# Designing a minibinder against Penicillium profilin

Target, Penicillium profilin: MSWQGWVDQTLVGSTKIDKAAIFSAAGDALLATSAGFNVQQGEVQCILRGFEDSIPLYSGGLYVAGEKLMVTKADDQSIFAEKGKEGVCVVRSSQSIVIAHYPETVQPREAASIVGQLANYLTSIGY

Starting minibinder: MEEIFNELLKFLKENKYKGSLYDLVKSFAKKLKKDRPEFERVVARKENNGKYLVLTIKRKDYESDDPDDYPYVLRLKTKKLEKRVNQ

The predicted pose of the binder on its target:
Amino acid sequence: MSWQGWVDQTLVGSTKIDKAAIFSAAGDALLATSAGFNVQQGEVQCILRGFEDSIPLYSGGLYVAGEKLMVTKADDQSIFAEKGKEGVCVVRSSQSIVIAHYPETVQPREAASIVGQLANYLTSIGY
Amino acid sequence: MEEIFNELLKFLKENKYKGSLYDLVKSFAKKLKKDRPEFERVVARKENNGKYLVLTIKRKDYESDDPDDYPYVLRLKTKKLEKRVNQ
């Protein structure tokens, strides 16, 4: 399955993720995105720095596709952030960064399960 | 969470000579639970031999089938937090 296949089928096709994008692990290349989800490379660089040091995420929030979200959890593999009842789940694999937005009808743990399983699968096949 | 982190940082700066950073984070957790009726549980812990200080917050209205699923988790590198407190 292609990078765009994972975005369209595994993420958006789950019906729990309404927008998604996958970047290279270094954040320097967009591998796939759903239509209209315009995540900027500068935003991905902030995500990468946040995996190394969470303090700026908590003090300043996270920007994704131009929207500021309040970070609720972060470690070296994942970042969760919310704006109202909707939010973003970011999980890295060995060779990629998976960024998924979920609408207010979806619980954060539902999004986390879908994105986490994809990230684990990608790592298991070398990505 | 920005507000909670800013309150934590202010508390740590105001009390930095009264105990270890971890003791102060534990004290803040107790204060936060007492001050915020919407929080069911606020717990401070150390991870990785003190490399990280972790504040976990469970909201009363947060439903989850996983008892370890917390809506708010501030996982902070101890050295980075110390630097911010001493700025």

Every structure and binding outcome described here is a computational prediction rather than a measurement.

## Step 1: T56L

Q: Could you say whether the binder swap T56L is favourable for binding the target?

A: Yes, it is predicted to be favourable, and this becomes the best design so far. Position 56 lies in the binder's second strand, where neither threonine nor the more hydrophobic leucine keeps a steady contact with profilin. The contacts do not explain the gain.

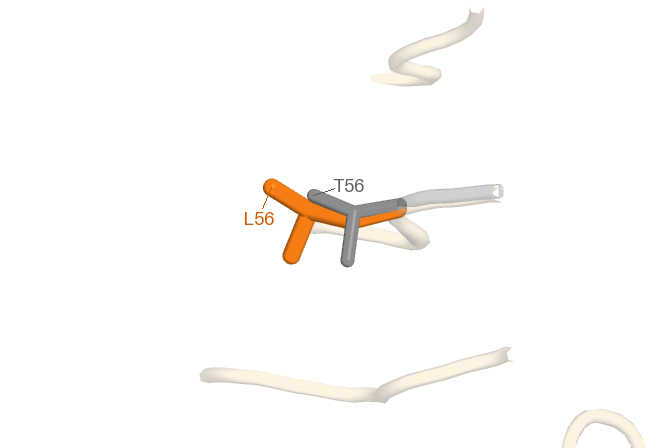
T56L, with the old side chain gray and the new one orange; target residues, blue in close-ups, are too distant to appear here. The close-ups each come from a single predicted structure, whose polar contacts are dashed; the description keeps to bonds found in a majority of the models.

## Step 2: S64D and Y72Q

Q: Are S64D and Y72Q together deleterious to binding?

A: Yes, severely so in the prediction, and both are dropped. Beforehand, Y72 in the binder's third strand rests against target T72, while loop residue S64 grazes target R109. Afterwards, the binder cannot be placed reliably. Losing the aromatic ring is a plausible cause, though the added negative charge may also matter.

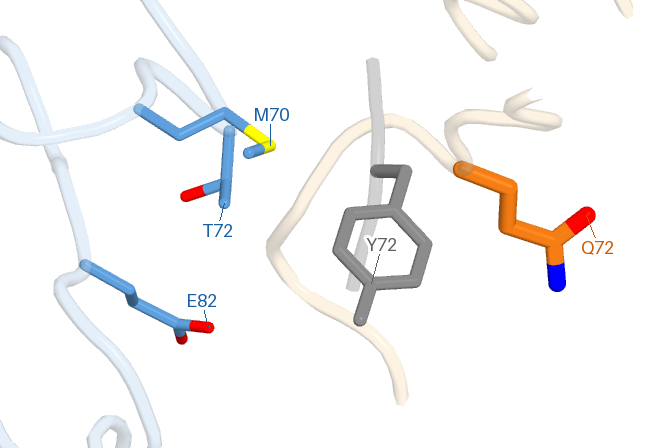
Y72Q beside target M70, T72 and E82.

## Step 3: E2A

Q: Would you expect E2A to help this binder engage the target?

A: No, it should hinder engagement, so E2 stays. This glutamate in the binder's first helix forms a salt bridge with target K68 and lies against target S59. Short, uncharged alanine only brushes target Y58 and S59, and binder M1 also loses its packing against target M70. The charge pair probably helps hold this end of the helix in place.

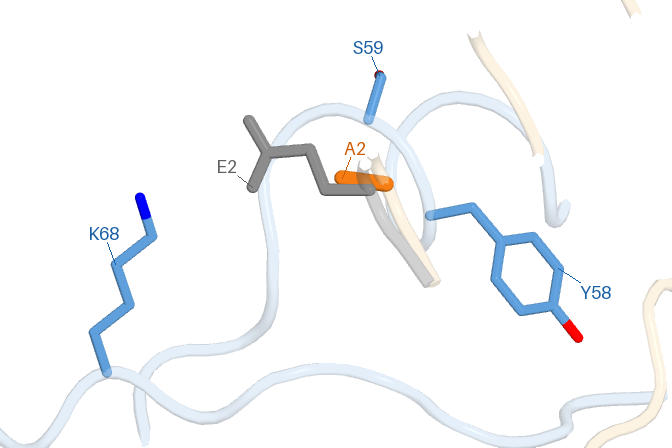
E2A with target Y58, S59 and K68.

## Step 4: R75V and K77N

Q: Is R75V with K77N a favourable change?

A: No, it is predicted to be highly unfavourable and is discarded. In the binder's third strand, R75 lies against target D75 and makes a backbone hydrogen bond to target S54, while K77 hydrogen-bonds to the backbone of target E52. The variant has no dependable binding arrangement. Removing long, positive side chains beside acidic target residues may be responsible.

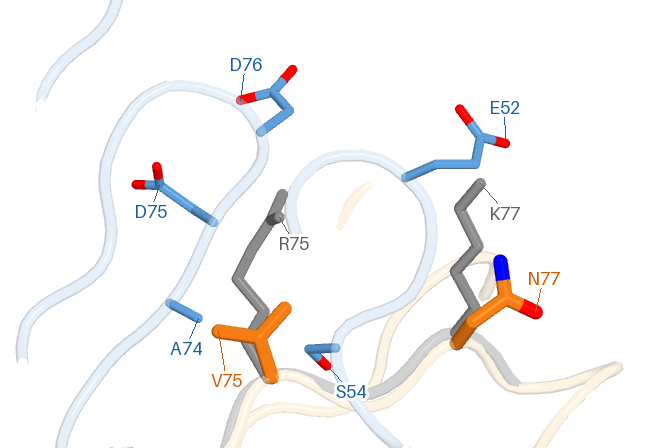
R75V and K77N laid onto the earlier design's pose, near target E52, S54 and D75.

## Step 5: F5N, R75Y and K80V

Q: Is the combination of F5N, R75Y and K80V deleterious?

A: Yes, predicted binding is far worse, and none is kept. Binder F5, in the first helix, normally nestles against target I55, Y58 and S59. Binder R75 meets target D75, and K80, in the third helix, meets target D53. The swaps remove a hydrophobic ring and positive charges at once, and no convincing complex emerges. Their separate effects are unknown.

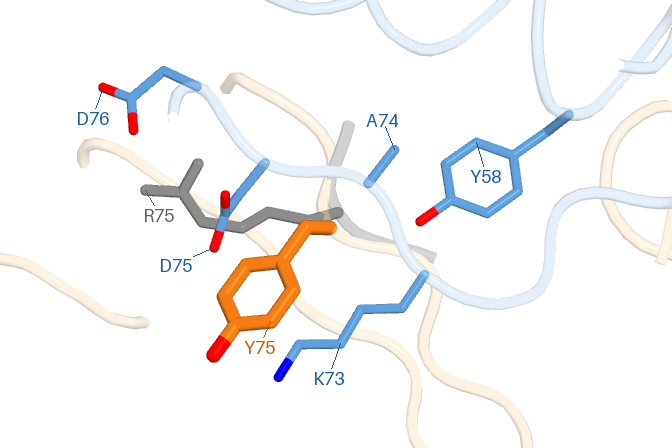
R75Y among target Y58, K73, A74, D75 and D76.

## Step 6: E2V, R75M and L76W

Q: Would you expect E2V, R75M and L76W to help engagement?

A: No, they should hinder it greatly, so they are set aside. Binder V2 cannot form the salt bridge to target K68. In the binder's third strand, M75 still touches target D75, now without a charge, and adds a backbone hydrogen bond to target Y58. Binder W76 reaches target I55 as well as the Y58 that leucine touches. However, binder M1 loses target Y58, and binder D69 loses its salt bridge to target K73. The added contacts apparently do not make up for the losses.

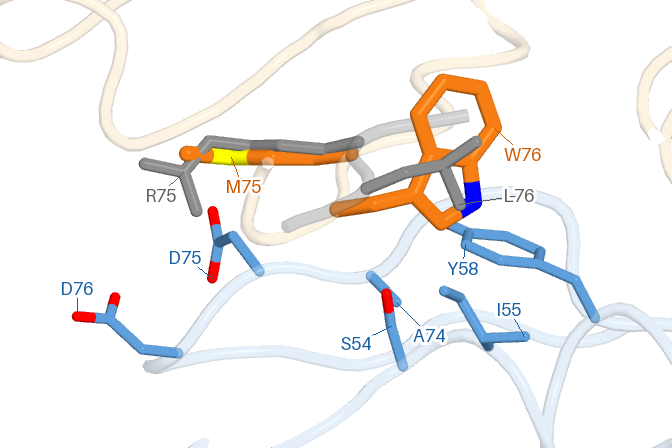
R75M and L76W with target S54, I55, Y58 and D75.

## Step 7: E63G and R75Q

Q: Could you say whether E63G with R75Q is favourable?

A: No, the pair is computed to be very unfavourable and is dropped. Binder Q75 retains the backbone hydrogen bond to target S54 but no longer lies against target D75. Glycine at binder loop position 63 gives up a faint contact with target R109. The arginine side chain may therefore matter, although a more flexible loop could also contribute.

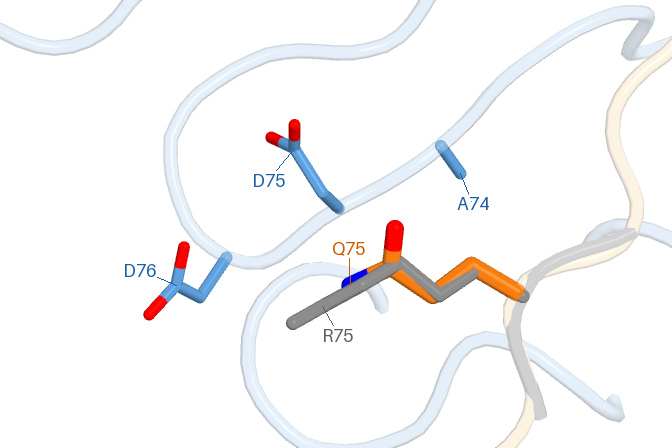
R75Q near target A74, D75 and D76.

## Step 8: Y72R

Q: Is Y72R deleterious to binding?

A: Yes, it is predicted to be severely deleterious, so tyrosine stays. With a flexible, charged side chain replacing the ring that rests on target T72, the binder finds no reliable placement. Because this swap comes alone, it shows that binder position 72 is sensitive. Together with the glutamine in step 2, it suggests that this surface prefers an aromatic ring.

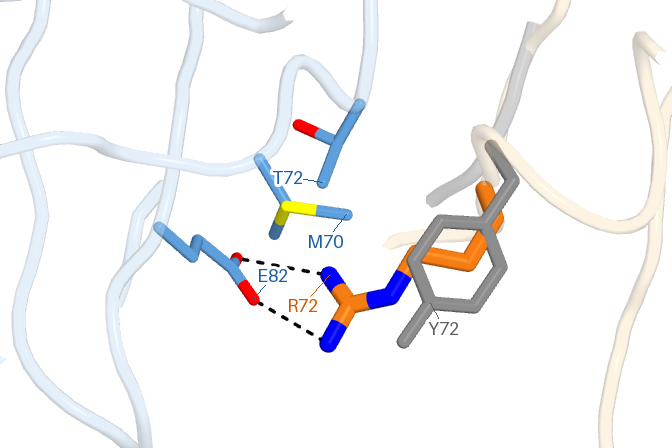
Y72R beside target M70, T72 and E82.

## Step 9: M1Y, Y62H and K77V

Q: Would you expect M1Y, Y62H and K77V to help?

A: No, they should badly hinder engagement, and all are discarded. Before the swaps, binder M1 fits against target Y58, M70 and V71, binder loop residue Y62 skims target R109, and binder K77 bonds to the backbone of target E52. Tyrosine may fit less readily than flexible methionine, and valine's side chain cannot hydrogen-bond. With no trustworthy complex for the variant, these remain guesses.

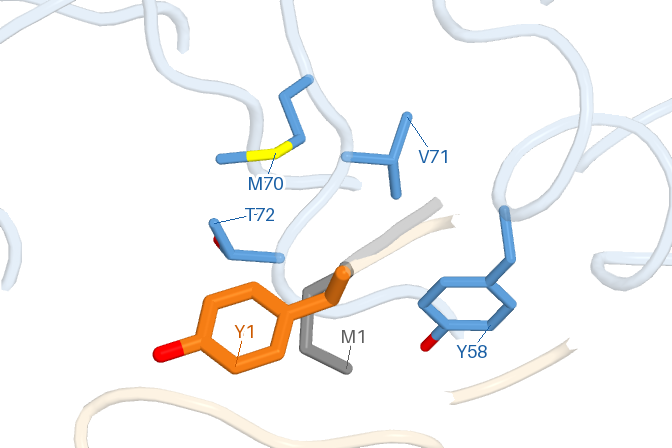
M1Y with target Y58, M70, V71 and T72.

## Step 10: S64W and D69Q

Q: Are the loop swaps S64W and D69Q favourable?

A: No, they are strongly unfavourable in the model and are not kept. The binder settles into a different pose. Its W64 leans on target K68, whereas serine only grazes target R109, and neutral Q69 loses the salt bridge to target K73. The bulky ring may encourage the shift, the lost charge may permit it, or both.

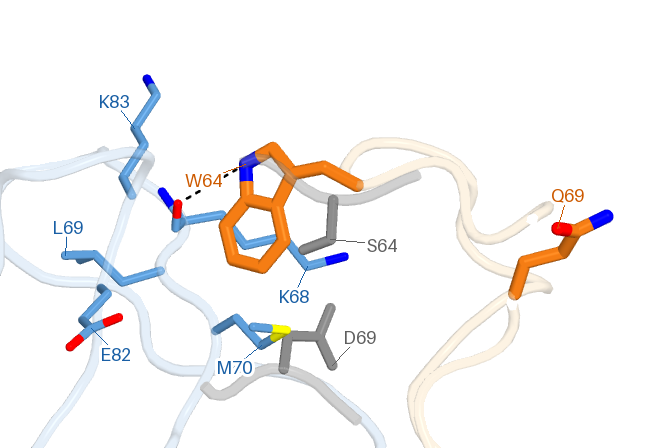
D69Q and S64W, with the old binder laid onto the new pose, near target K68, L69, M70, E82 and K83.

## Step 11: F5Y and L81W

Q: Is F5Y with L81W deleterious?

A: Yes, predicted binding falls sharply, and both are dropped. Binder Y5 touches target I55, Y58 and S59 just as phenylalanine does, but W81 in the binder's third helix loses leucine's contact with target I55. Binder M1 exchanges target M70 for T72, and the salt bridges to target K68 and K73 disappear. The larger side chains may disturb how the whole binder sits.

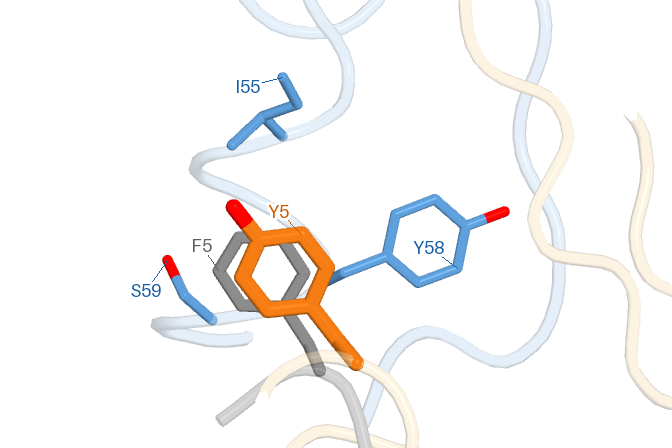
F5Y against target I55, Y58 and S59.

## Step 12: F5Y, K77R and R84I

Q: Would you expect F5Y, K77R and R84I to help engagement?

A: No, they should hinder it greatly, so none carries forward. The swaps add a hydroxyl to the ring facing target I55, Y58 and S59, enlarge the group bonding to target E52, and shorten a third-helix side chain lying on target I55. No credible pose results. F5Y again accompanies a large loss, but is never tested alone.

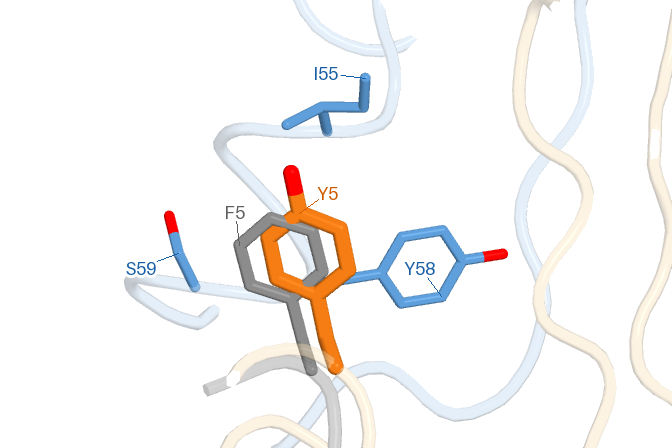
F5Y with target I55, Y58 and S59.

## Step 13: E63L and L76Y

Q: Could you say whether E63L with L76Y is favourable?

A: No, the prediction is far worse, and the pair is discarded. Originally, binder L76 sits against target Y58 and binder E63 only brushes target R109. The variant cannot be positioned with confidence. As with tryptophan in step 6, a large ring may crowd position 76, though both results involve other swaps.

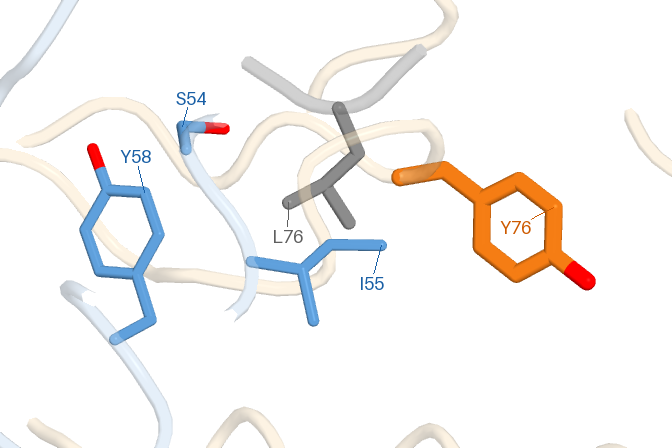
L76Y laid onto the earlier design's pose, beside target S54, I55 and Y58.

## Step 14: F5I and K80N

Q: Are F5I and K80N deleterious to binding?

A: No, they are predicted to be advantageous, and they join T56L in the best design so far. Binder I5 stays hydrophobic and touches target Y58 and S59, though here it misses I55. Binder N80 keeps lysine's contact with target D53 and adds hydrogen bonds to that residue and the backbone of target E52. Elsewhere, binder R84 gains a salt bridge with target D53, and binder Y72 reaches target M70. The short amide seems well matched to this polar patch, but the credit belongs to the pair.

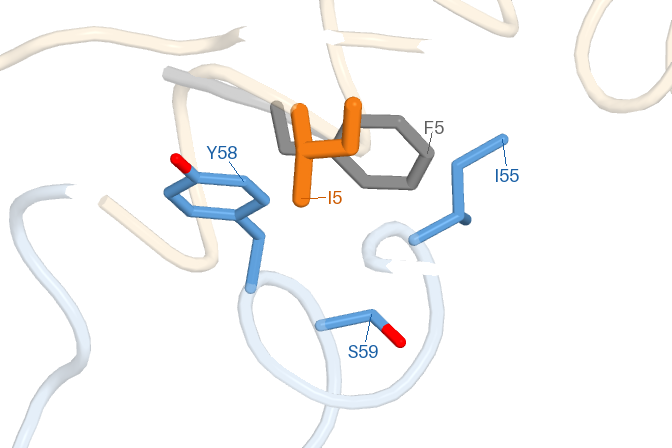
F5I beside target I55, Y58 and S59.

## Step 15: I57L and L76I

Q: Would you expect I57L and L76I to help?

A: No, predicted engagement seems unaffected, and the best design so far stands. Position 57, in the binder's second strand, has no lasting target contact either way. At binder position 76, isoleucine branches closer to the backbone and touches target I55 instead of Y58. Binder R75 gains a backbone hydrogen bond to target Y58 while binder L81 loses target I55, so the changes may cancel.

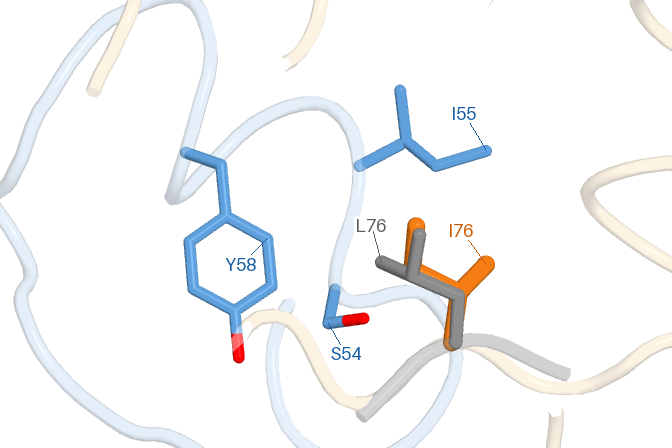
L76I with target S54, I55 and Y58.

## Step 16: Y70F and Y72F

Q: Are Y70F and Y72F favourable for binding?

A: Together they are predicted to be neutral, and are not adopted here. Binder loop residue 70 keeps its backbone hydrogen bond to target K73, which needs no hydroxyl. Binder F72 stays on target T72 and exchanges target M70 for Y58. Binder R75 gains a backbone bond to target Y58, while binder M1, S64 and D69 lose contacts with target Y58, R109 and K73, respectively. Both hydroxyls appear dispensable.

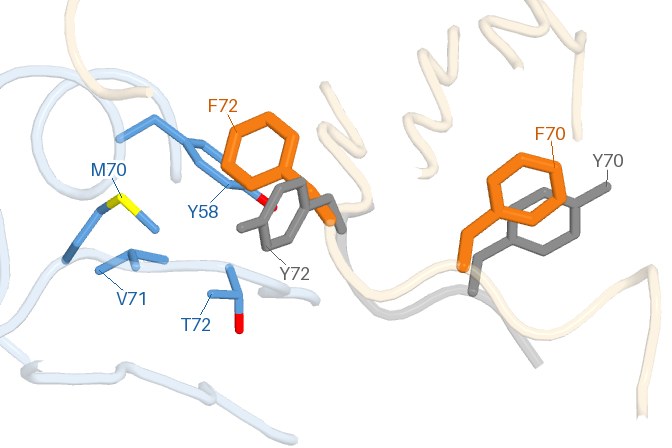
Y72F and Y70F near target Y58, M70, V71 and T72.

## Step 17: P71N

Q: Is P71N deleterious to binding?

A: Yes, it is computed to be deleterious, so proline stays. Either residue makes only glancing contact with target T72 and K73, leaving the loss unexplained by contacts. Proline's rigidity may help shape the loop leading into the binder's third strand.

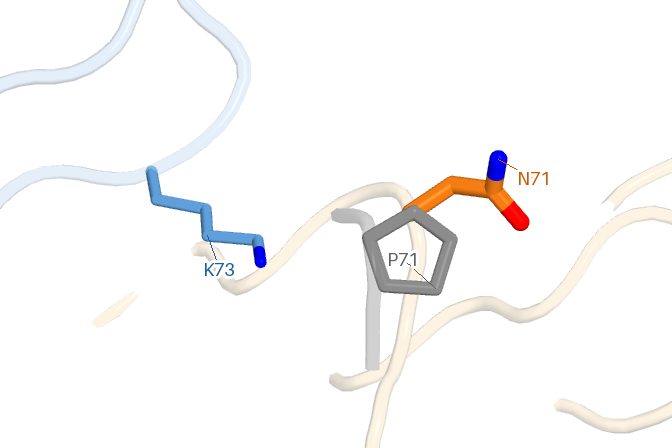
P71N beside target K73.

## Step 18: Y22L, Y72F and L76I

Q: Would you expect Y22L, Y72F and L76I to help engagement?

A: Yes, they should help, and all enter the best design so far. As before, binder F72 moves from target M70 to Y58 while keeping T72, and binder I76 moves from target Y58 to I55. Binder K51 and Y52 now reach target D76, through a salt bridge and a hydrogen bond to its backbone, and binder R75 adds its backbone bond to target Y58. Binder M1 loses target Y58, and binder S64 and N80 lose hydrogen bonds to target R109 and D53.

Position 22, in the binder's second helix, has no steady target contact before or after. Since the other swaps each appear in a neutral pair, either an indirect effect of Y22L or the combination could explain the gain.

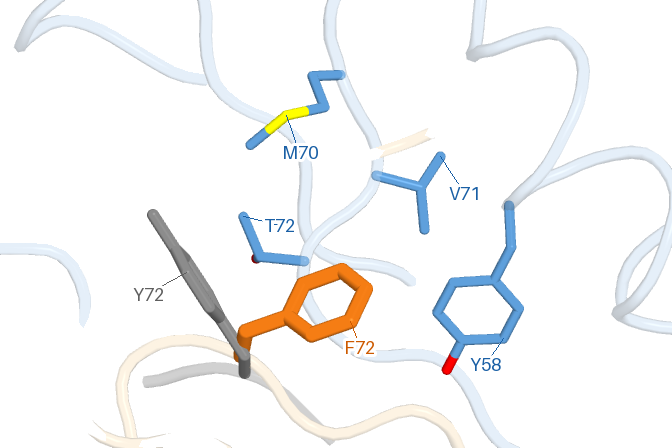
Y72F with target Y58, M70, V71 and T72.

## Step 19: E2R, R75K and I76L

Q: Could you say whether E2R, R75K and I76L are favourable together?

A: No, they are predicted to be unfavourable and are dropped. Binder R2 puts a positive charge beside target K68, replacing a salt bridge with likely repulsion. Binder L76 returns from target I55 to Y58, and binder Y52 loses its bond to the backbone of target D76. Binder K75 gains a salt bridge to target D75 and N80 regains its bond to target D53, apparently without compensating. The charge reversal is a likely contributor, consistent with step 3.

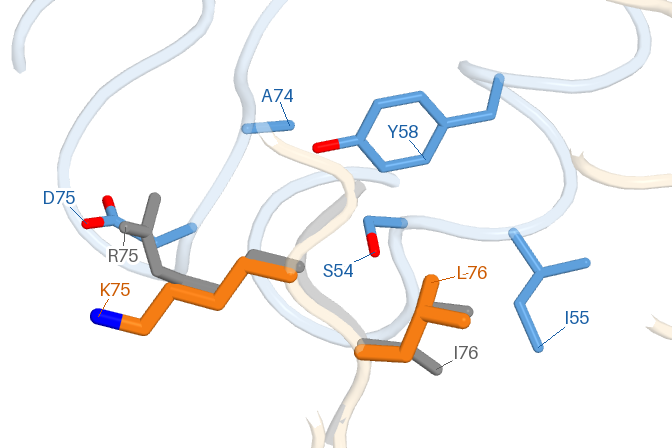
R75K and I76L among target S54, I55, Y58, A74 and D75.

## The best design overall

The design from step 18 is the overall best, with predicted binding far better than that of the starting design. It carries F5I, Y22L, T56L, Y72F, L76I and K80N.

Final sequence: MEEIINELLKFLKENKYKGSLLDLVKSFAKKLKKDRPEFERVVARKENNGKYLVLLIKRKDYESDDPDDYPFVLRIKTKNLEKRVNQ

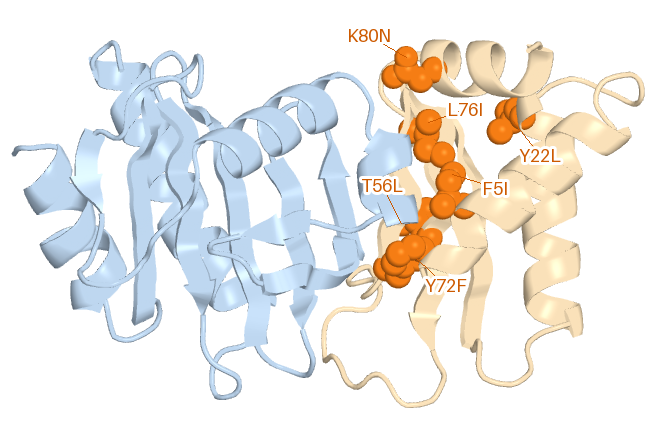
The whole final complex, with the target pale blue, the binder pale orange and side chains that differ from the start as orange spheres.

## What this target wants from a binder

The predictions favour a binder whose third strand makes backbone hydrogen bonds, through V73 and R75, to target S54, Y58 and T72. Around these, binder M1, I5, F72, L74 and I76 cover a largely hydrophobic surface that includes target I55, Y58 and M70. Position 72 does best with an aromatic ring, while positions 5 and 76 suit medium-sized hydrophobic side chains such as isoleucine.

At the edges, the predictions favour complementary charges and hydrogen bonds. The clearest case is binder E2 opposite target K68. In the final model, binder D65 and D69 also pair with basic target residues (R109 and K73), while binder K51, R75, K77 and R84 face target D76, D75, E52 and D53, respectively. Binder N80 offers a short amide to the backbone of target E52. Residues with little or no contact matter too, with leucine favoured at binder position 56 and proline at 71.

The predictions argue most directly against removing the binder's acid at 2, replacing its proline at 71 with asparagine, or putting arginine at 72. Evidence from combined swaps also discourages tyrosine or asparagine at 5, large rings at 76 or 81, and uncharged residues at 75 or 77.